# Fitting a helical minibinder to a WYL domain-containing protein

This site on a WYL domain-containing protein posed a mixed chemical problem. Its helices displayed aromatic rings, which favor cover from water, right beside charged and polar groups, which need either water or a partner. A 71-residue helical minibinder had to accommodate both. All structures and outcomes here were computed, by predicting each complex and assessing its interface, and none was measured.

Target sequence: MADRKRNFALEQRLRFIDFLLDHYGRLNRGALVDYFGISVPQASIDIRTYQEHAGAEQMRYDLSERCYLAEKGFKRCWP

Starting binder: SEKSLSEALEEFFRVMREFRKKSEESEELAEFEEKIKRKYNKALRKFEGEDEEEFKKLLREFIELLEAKLQ

The predicted pose of the binder on its target:
Amino acid sequence: MADRKRNFALEQRLRFIDFLLDHYGRLNRGALVDYFGISVPQASIDIRTYQEHAGAEQMRYDLSERCYLAEKGFKRCWP
Amino acid sequence: SEKSLSEALEEFFRVMREFRKKSEESEELAEFEEKIKRKYNKALRKFEGEDEEEFKKLLREFIELLEAKLQ
Repeated sequence: MADRKRNFALEQRLRFIDFLLDHYGRLNRGALVDYFGISVPQASIDIRTYQEHAGAEQMRYDLSERCYLAEKGFKRCWP
Repeated sequence: SEKSLSEALEEFFRVMREFRKKSEESEELAEFEEKIKRKYNKALRKFEGEDEEEFKKLLREFIELLEAKLQ
């Protein structure tokens, strides 16, 4: 029961990442911190978890933009 | 209902992002946004997975409140 609640909350954070990349083409940890009240380290873990599911070719970190950018041909993982 | 939980969540995220554009310029709207975020996150932490329709109802209520605040 407790694990299901934690997994659901994580799933919604991952869905939010999916949503941001799809609709805005970009994402940073601040959006997760702001919307979900999680720590910066947790936001980093969530983005890594997302990328592991979505595939490394779907997004990249851009040092000049200081955010993650969706790659060309990005495809939703949580529709 | 007609909408899946996934569809309801994405609608809520979209409405929240649009609300943010206005709240960046208004302390009153920013405070309202924070209230909705706190209520959403509290509901999210308590969601058991079996109460999908109740959670969708809450999302619709939040959307209506946000939209009404902008009128």

Binder helix 1 ran past target R15, F16, F19 and Y24. Helix 2 faced target D34, Y35 and F36, and residues from several parts of the binder gathered around target F8. Mutations always refer to the binder. Each mutant was compared with the parent sequence, meaning the best design up to that point.

## The charged rim and the F8/F36 patch

E10R+L44S was a poorer predicted binder than the parent sequence. Binder E10, on helix 1, had formed a salt bridge with target R76, while L44, on helix 2, had rested against target F8, A9, Q12 and F36. The mutant could not be docked with confidence, so its contacts were unknown. Reversing a paired charge and putting a small polar group on an aromatic patch were both plausible liabilities.

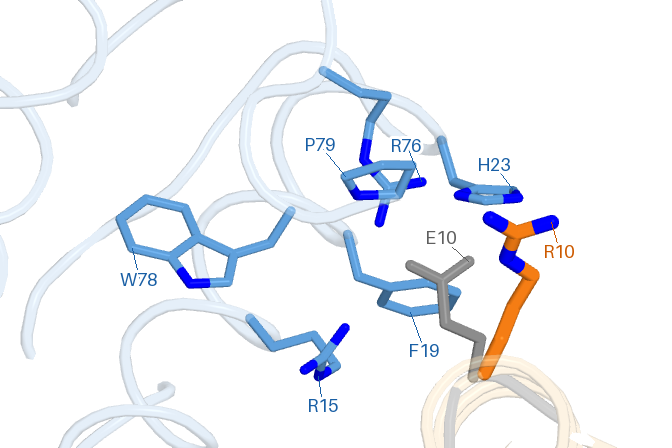
E10R overlaid on the parent's pose near target R15, F19 and R76, with the old side chain gray, the new one orange and target residues blue. Each close-up shows one of several predicted models, with close polar atoms joined by dashes; the text goes by what most predictions agree on, which may be fewer bonds.

K37V was predicted to weaken binding. The lysine, on binder helix 2, had made a salt bridge with target D34 and a hydrogen bond to its backbone. No reliable complex emerged with valine, leaving the cause open. This short, branched residue may have been unable to reach anything in exchange for the contacts it gave up.

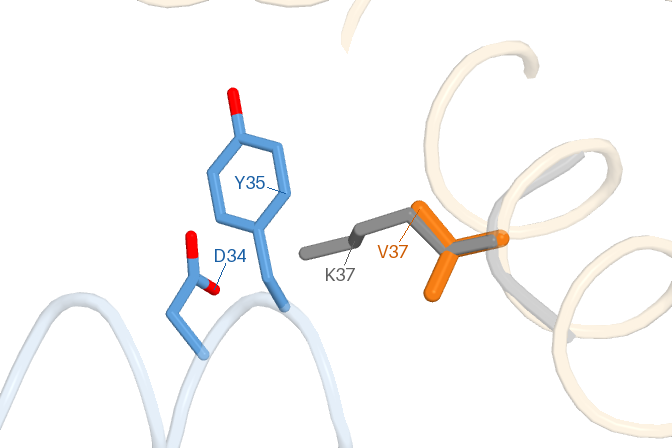
K37V superimposed on the parent's pose beside target D34 and Y35.

The pair L44W+E50Y was expected to hurt. Tryptophan put a much bulkier group where leucine had fitted among target F8, A9, Q12 and F36, and tyrosine removed the charge that had linked binder loop residue E50 to target R4. The binding mode became uncertain, and possible crowding could not be separated from the loss of that salt bridge.

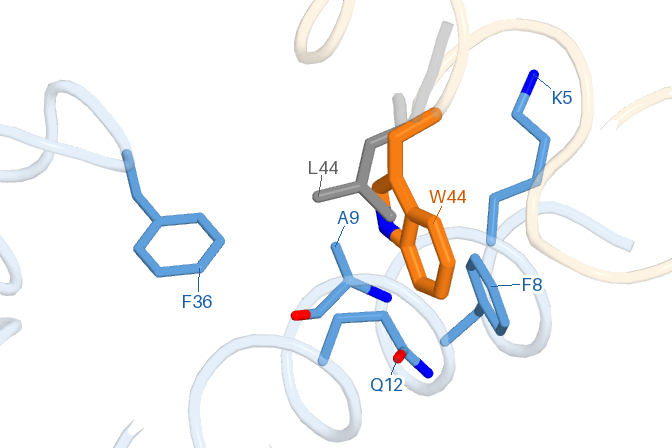
L44W placed in the parent's pose among target F8, A9, Q12 and F36.

On its own, E10R was expected to reduce affinity, and again the model found no convincing placement. The original glutamate had sat close to the like charge of target D18, so a positive residue might have looked attractive. However, it had also paired with target R76, and arginine probably turned that attraction into repulsion.

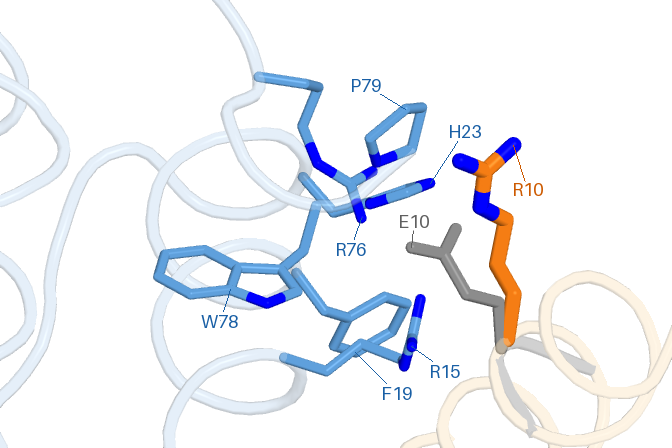
E10R overlaid on the parent's pose, with target R15, F19, H23 and R76 nearby.

## Helix 1 and the hydrophobic positions beside it

S6D+F55M came out as a poorer predicted binder. Binder S6, early in helix 1, had hydrogen-bonded to the backbone of target P79, and F55, on helix 3, had leaned on target F8. Aspartate cannot donate a hydrogen bond as serine does, and methionine has no flat ring. Either could have mattered, but the predicted arrangement was too doubtful to tell.

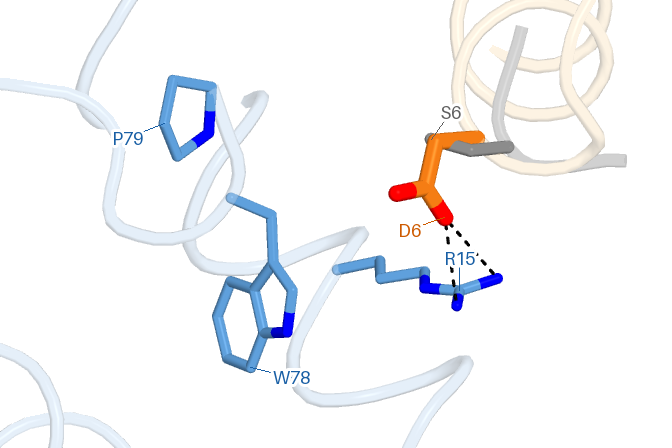
S6D beside target R15, W78 and P79.

For L9K+E18D, the prediction was weaker binding, with no dependable structure of the complex. Binder L9 had lain against target Q12 and R15, whereas E18, also on helix 1, had no consistent target partner. Lysine next to R15 was the more obvious suspect because their charges repel, although aspartate could also have destabilized the helix.

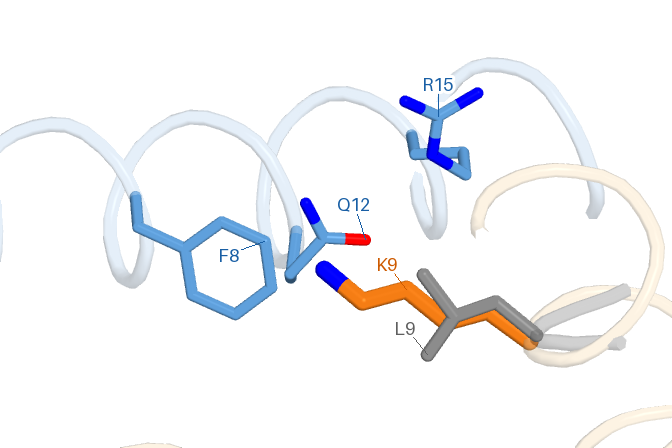
L9K set into the parent's pose near target F8, Q12 and R15.

E18I+R20A was expected to reduce affinity. Of these helix 1 residues, only R20 had a steady role at the interface, a salt bridge with target D34. Alanine could supply neither the charge nor the reach, which offered a likely explanation. Still, the mutant's position on the target was unresolved, and an effect of the isoleucine could not be excluded.

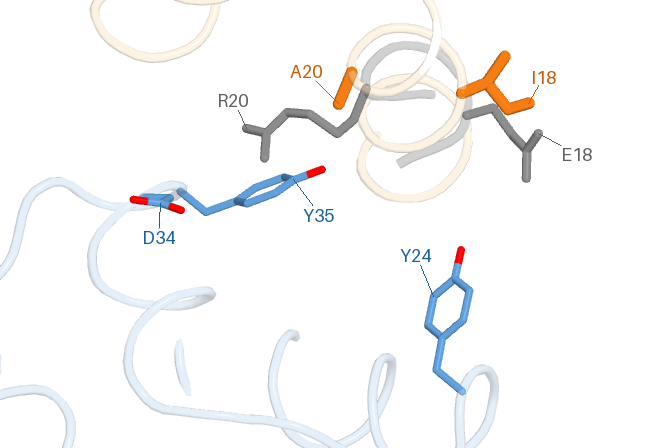
R20A+E18I shown with target Y24, D34 and Y35.

F13Y+L44N was predicted to weaken binding. Binder F13 had nestled against target R15, F16 and F19, and L44 had covered the F8/F36 patch. Both mutations brought polar groups to largely nonpolar contacts, where shedding water is costly without a new hydrogen bond. With no trustworthy pose, neither could be singled out.

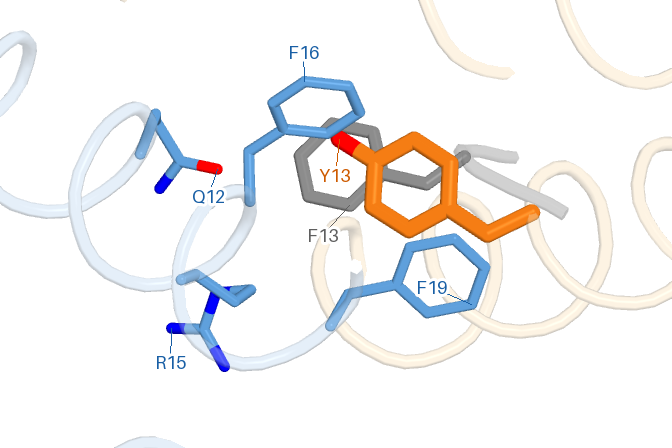
F13Y among target Q12, R15, F16 and F19.

L44T was a poorer predicted binder and likewise failed to settle into a clear binding mode. This time the change at binder position 44 stood alone. Threonine is smaller and more polar than leucine, so it probably covered target F8 and F36 less well. The serine and asparagine mutants fitted that reading, though each had carried another mutation.

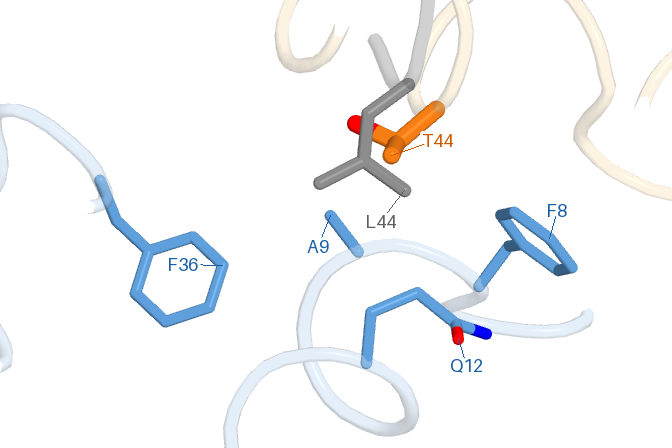
L44T facing target F8, A9, Q12 and F36.

## The R76 and D34 salt bridges and the ring of F8

E10D+R45E was predicted to strengthen binding greatly, and it became the parent sequence. Binder D10 kept the salt bridge with target R76 but no longer had glutamate's close approach to target D18. On helix 2, position 45 only grazed target K5, whether it held arginine or glutamate. Binder L9 lost its contact with target Q12.

The shorter acid may have preserved an attraction while escaping a repulsion, and E45 may have suited the positive charge near the target's N-terminus. Neither mutation was tested alone, so the gain belonged to the pair.

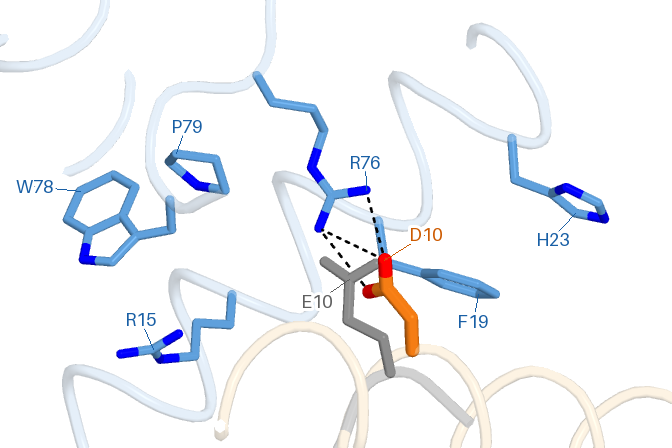
E10D near target R15, F19, H23 and R76.

Against this new parent sequence, R20K+F47G was expected to hurt. Binder R20 had by now both paired with target D34 and rested on target Y35, and lysine retained only the salt bridge. Glycine in the binder loop gave up the contact between F47 and target F8 and merely brushed target K5. Binder L44 also lost touch with target F36. Reduced coverage of these rings was a reasonable explanation.

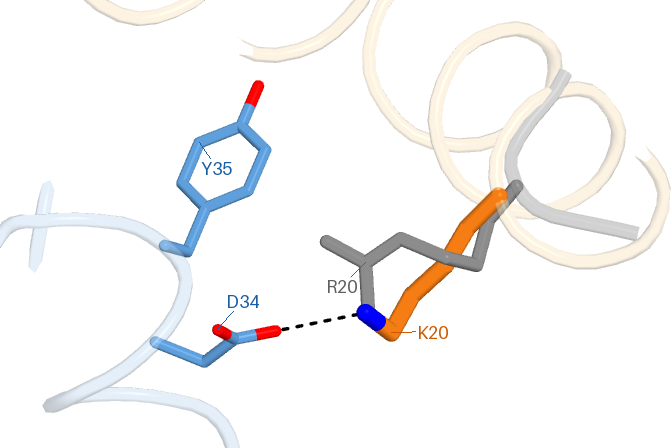
R20K next to target D34 and Y35.

F55M alone was a far poorer predicted binder. The phenylalanine on helix 3 had contacted target F8, and with methionine there the complex could not be modelled confidently. Methionine is hydrophobic too, so the position apparently required more than a greasy side chain. A rigid ring may have been needed to meet F8, to support the binder's own fold, or both.

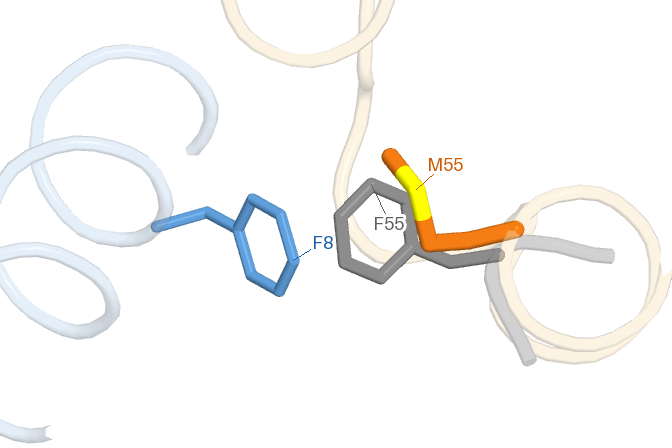
F55M beside target F8.

R20K by itself was predicted to weaken binding. Lysine again kept the salt bridge with target D34 and lost the contact with target Y35, and binder E33 now came close to the like charge of D34. Positive charge was therefore not sufficient. Arginine's flat guanidinium group can lie against a ring while pairing with an acid, which probably suited this spot.

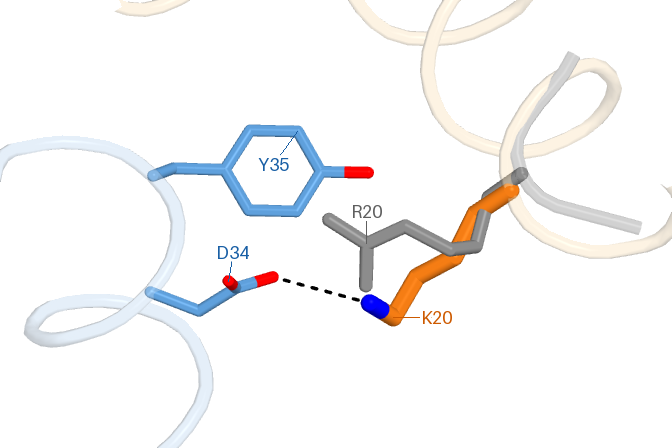
R20K with target D34 and Y35.

F55T was expected to reduce affinity sharply. Threonine scarcely reached target F8, and farther away, binder R17 and R20 both lost contact with target Y35. Those distant losses suggested that F55 helped position the whole binder. Neither a flexible nonpolar residue nor a small polar one had replaced it successfully.

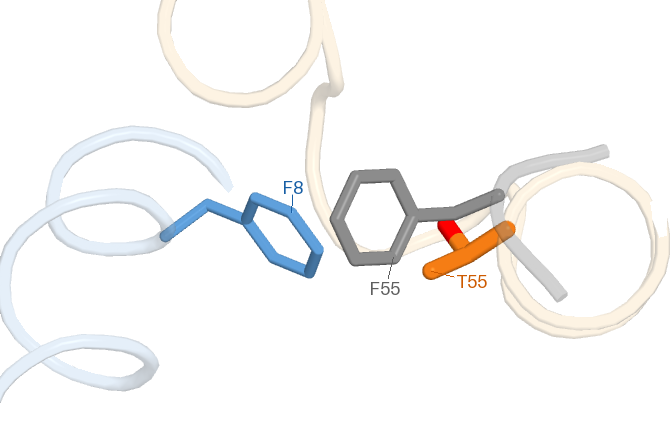
F55T opposite target F8.

## The aromatic surface from F19 to F36

R17I was a better predicted binder and was carried forward as the parent sequence. The arginine, on binder helix 1, had touched target F19, L20, Y24 and Y35 and hydrogen-bonded to Y24. Isoleucine contacted only F19 and Y24, so the contacts alone did not explain the improvement. A compact nonpolar side chain may simply have been cheaper to bury among these rings than a long, charged one with no acidic partner on the target.

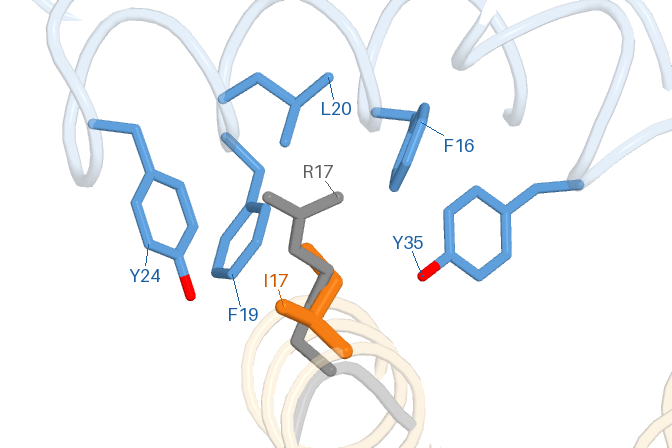
R17I among target F16, F19, L20, Y24 and Y35.

K37L+L44I was expected to enhance affinity substantially, and both mutations entered the parent sequence. Binder L37 gave up lysine's salt bridge and backbone hydrogen bond with target D34 but stayed against target Y35. I44 kept leucine's contacts with target F8, Q12 and F36 and added A9, which leucine had touched in the starting design but not in the current parent. Elsewhere, binder L5 met target R15, Y40 gained a hydrogen bond to target Q12, and F55 also reached Q12.

These changes suggested a closer overall fit, although the credit could not be divided. They did show that the salt bridge from position 37 was dispensable in this setting. The earlier valine may have been too short to cover Y35, but it had also been tested in a different parent sequence.

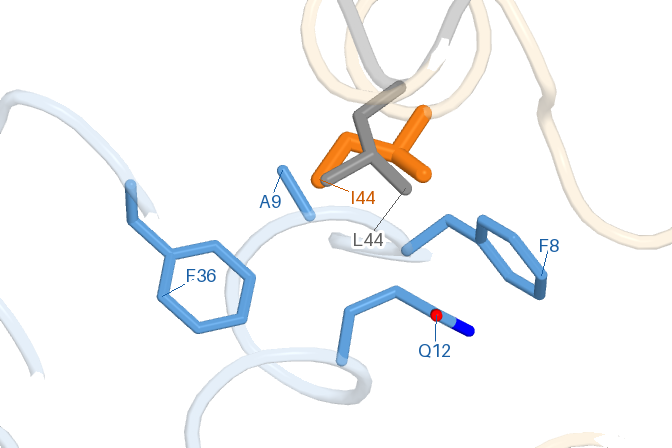
L44I against target F8, A9, Q12 and F36.

## Polar contacts around Q12 and Y35

Y40S+N41V, on helix 2, was a much poorer predicted binder. Binder Y40 had hydrogen-bonded to target Q12 and lain on target F36, whereas serine made only glancing contact with target Y35. Valine at 41 still touched F36 but could not reproduce asparagine's hydrogen bond to the Y35 backbone.

Helix 1 contacts changed as well. Binder L5 moved from target R15 to F8 and F13 gained target Y35, while D10 lost target F19 and R20 lost Y35. Together, Y40 and N41 had probably held the binder in register.

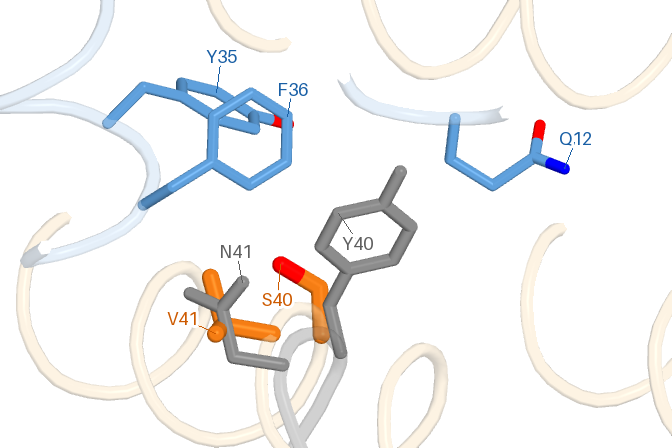
Y40S+N41V near target Q12, Y35 and F36.

L9N+F13N was predicted to weaken binding. Binder L9 had rested on target Q12 and R15, and N9 kept the R15 contact while hydrogen-bonding to Q12. N13 still touched target F16 and F19, as phenylalanine had, and added a hydrogen bond to target Y35. Meanwhile, binder L5 and S6 lost their interactions with target R15, and R20 came off Y35. The new hydrogen bonds apparently did not repay the loss of nonpolar bulk and neighboring contacts.

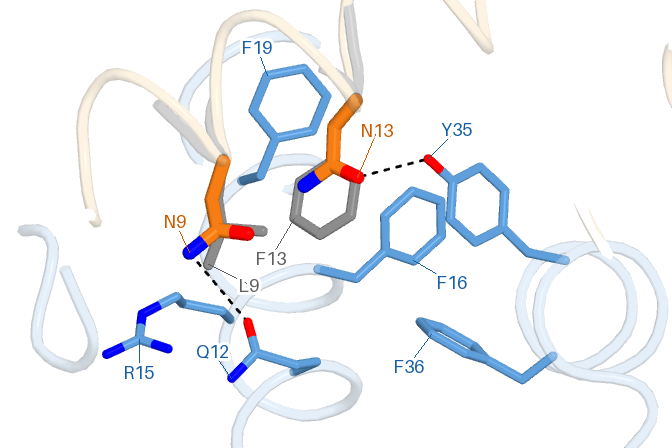
L9N+F13N with target Q12, R15, F16, F19, Y35 and F36.

## The interface as a whole

The best design carried E10D+R17I+K37L+L44I+R45E. It was a far better predicted binder than the starting sequence, and its interface was modelled with confidence.

Final binder: SEKSLSEALDEFFRVMIEFRKKSEESEELAEFEEKILRKYNKAIEKFEGEDEEEFKKLLREFIELLEAKLQ

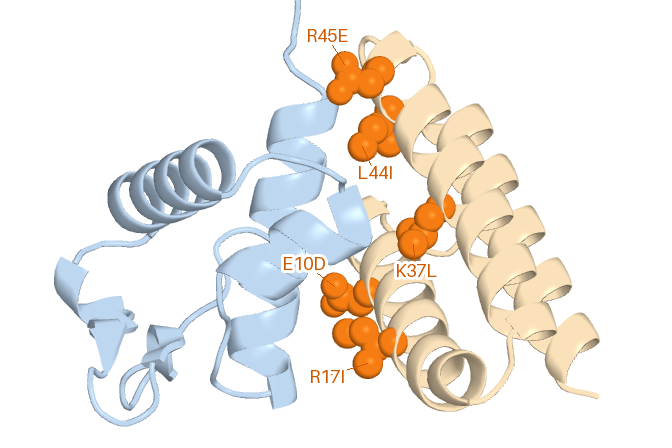
The whole final complex, with the target pale blue, the binder pale orange and side chains that differ from the start as orange spheres.

The predictions favored well-fitted nonpolar cover for the target's rings. On binder helix 1, that meant F13 against target F16 and F19 and I17 against F19 and Y24, with L9 beside target Q12 and R15. Target Y35 was covered by binder M16 and L37. The F8/F36 patch suited a medium-sized aliphatic residue at binder position 44, with isoleucine in the best design. Phenylalanines at 47 and 55 flanked target F8, and the evidence was strongest for F55.

The favored polar residues also made packing contacts. Binder D10 paired with target R76 while touching F19, and R20 paired with target D34 while lying on Y35. Binder Y40 and N41 hydrogen-bonded to target Q12 and the Y35 backbone, respectively, and both touched F36.

The predictions argued against arginine at binder position 10, lysine at 20, valine at 37, threonine at 44 and loss of the ring at 55. Less certainly, since these came only from paired mutations, they disfavored polar replacements at 9 and 13, tryptophan at 44, and stripping the hydrogen-bonding groups and bulk from 40 and 41.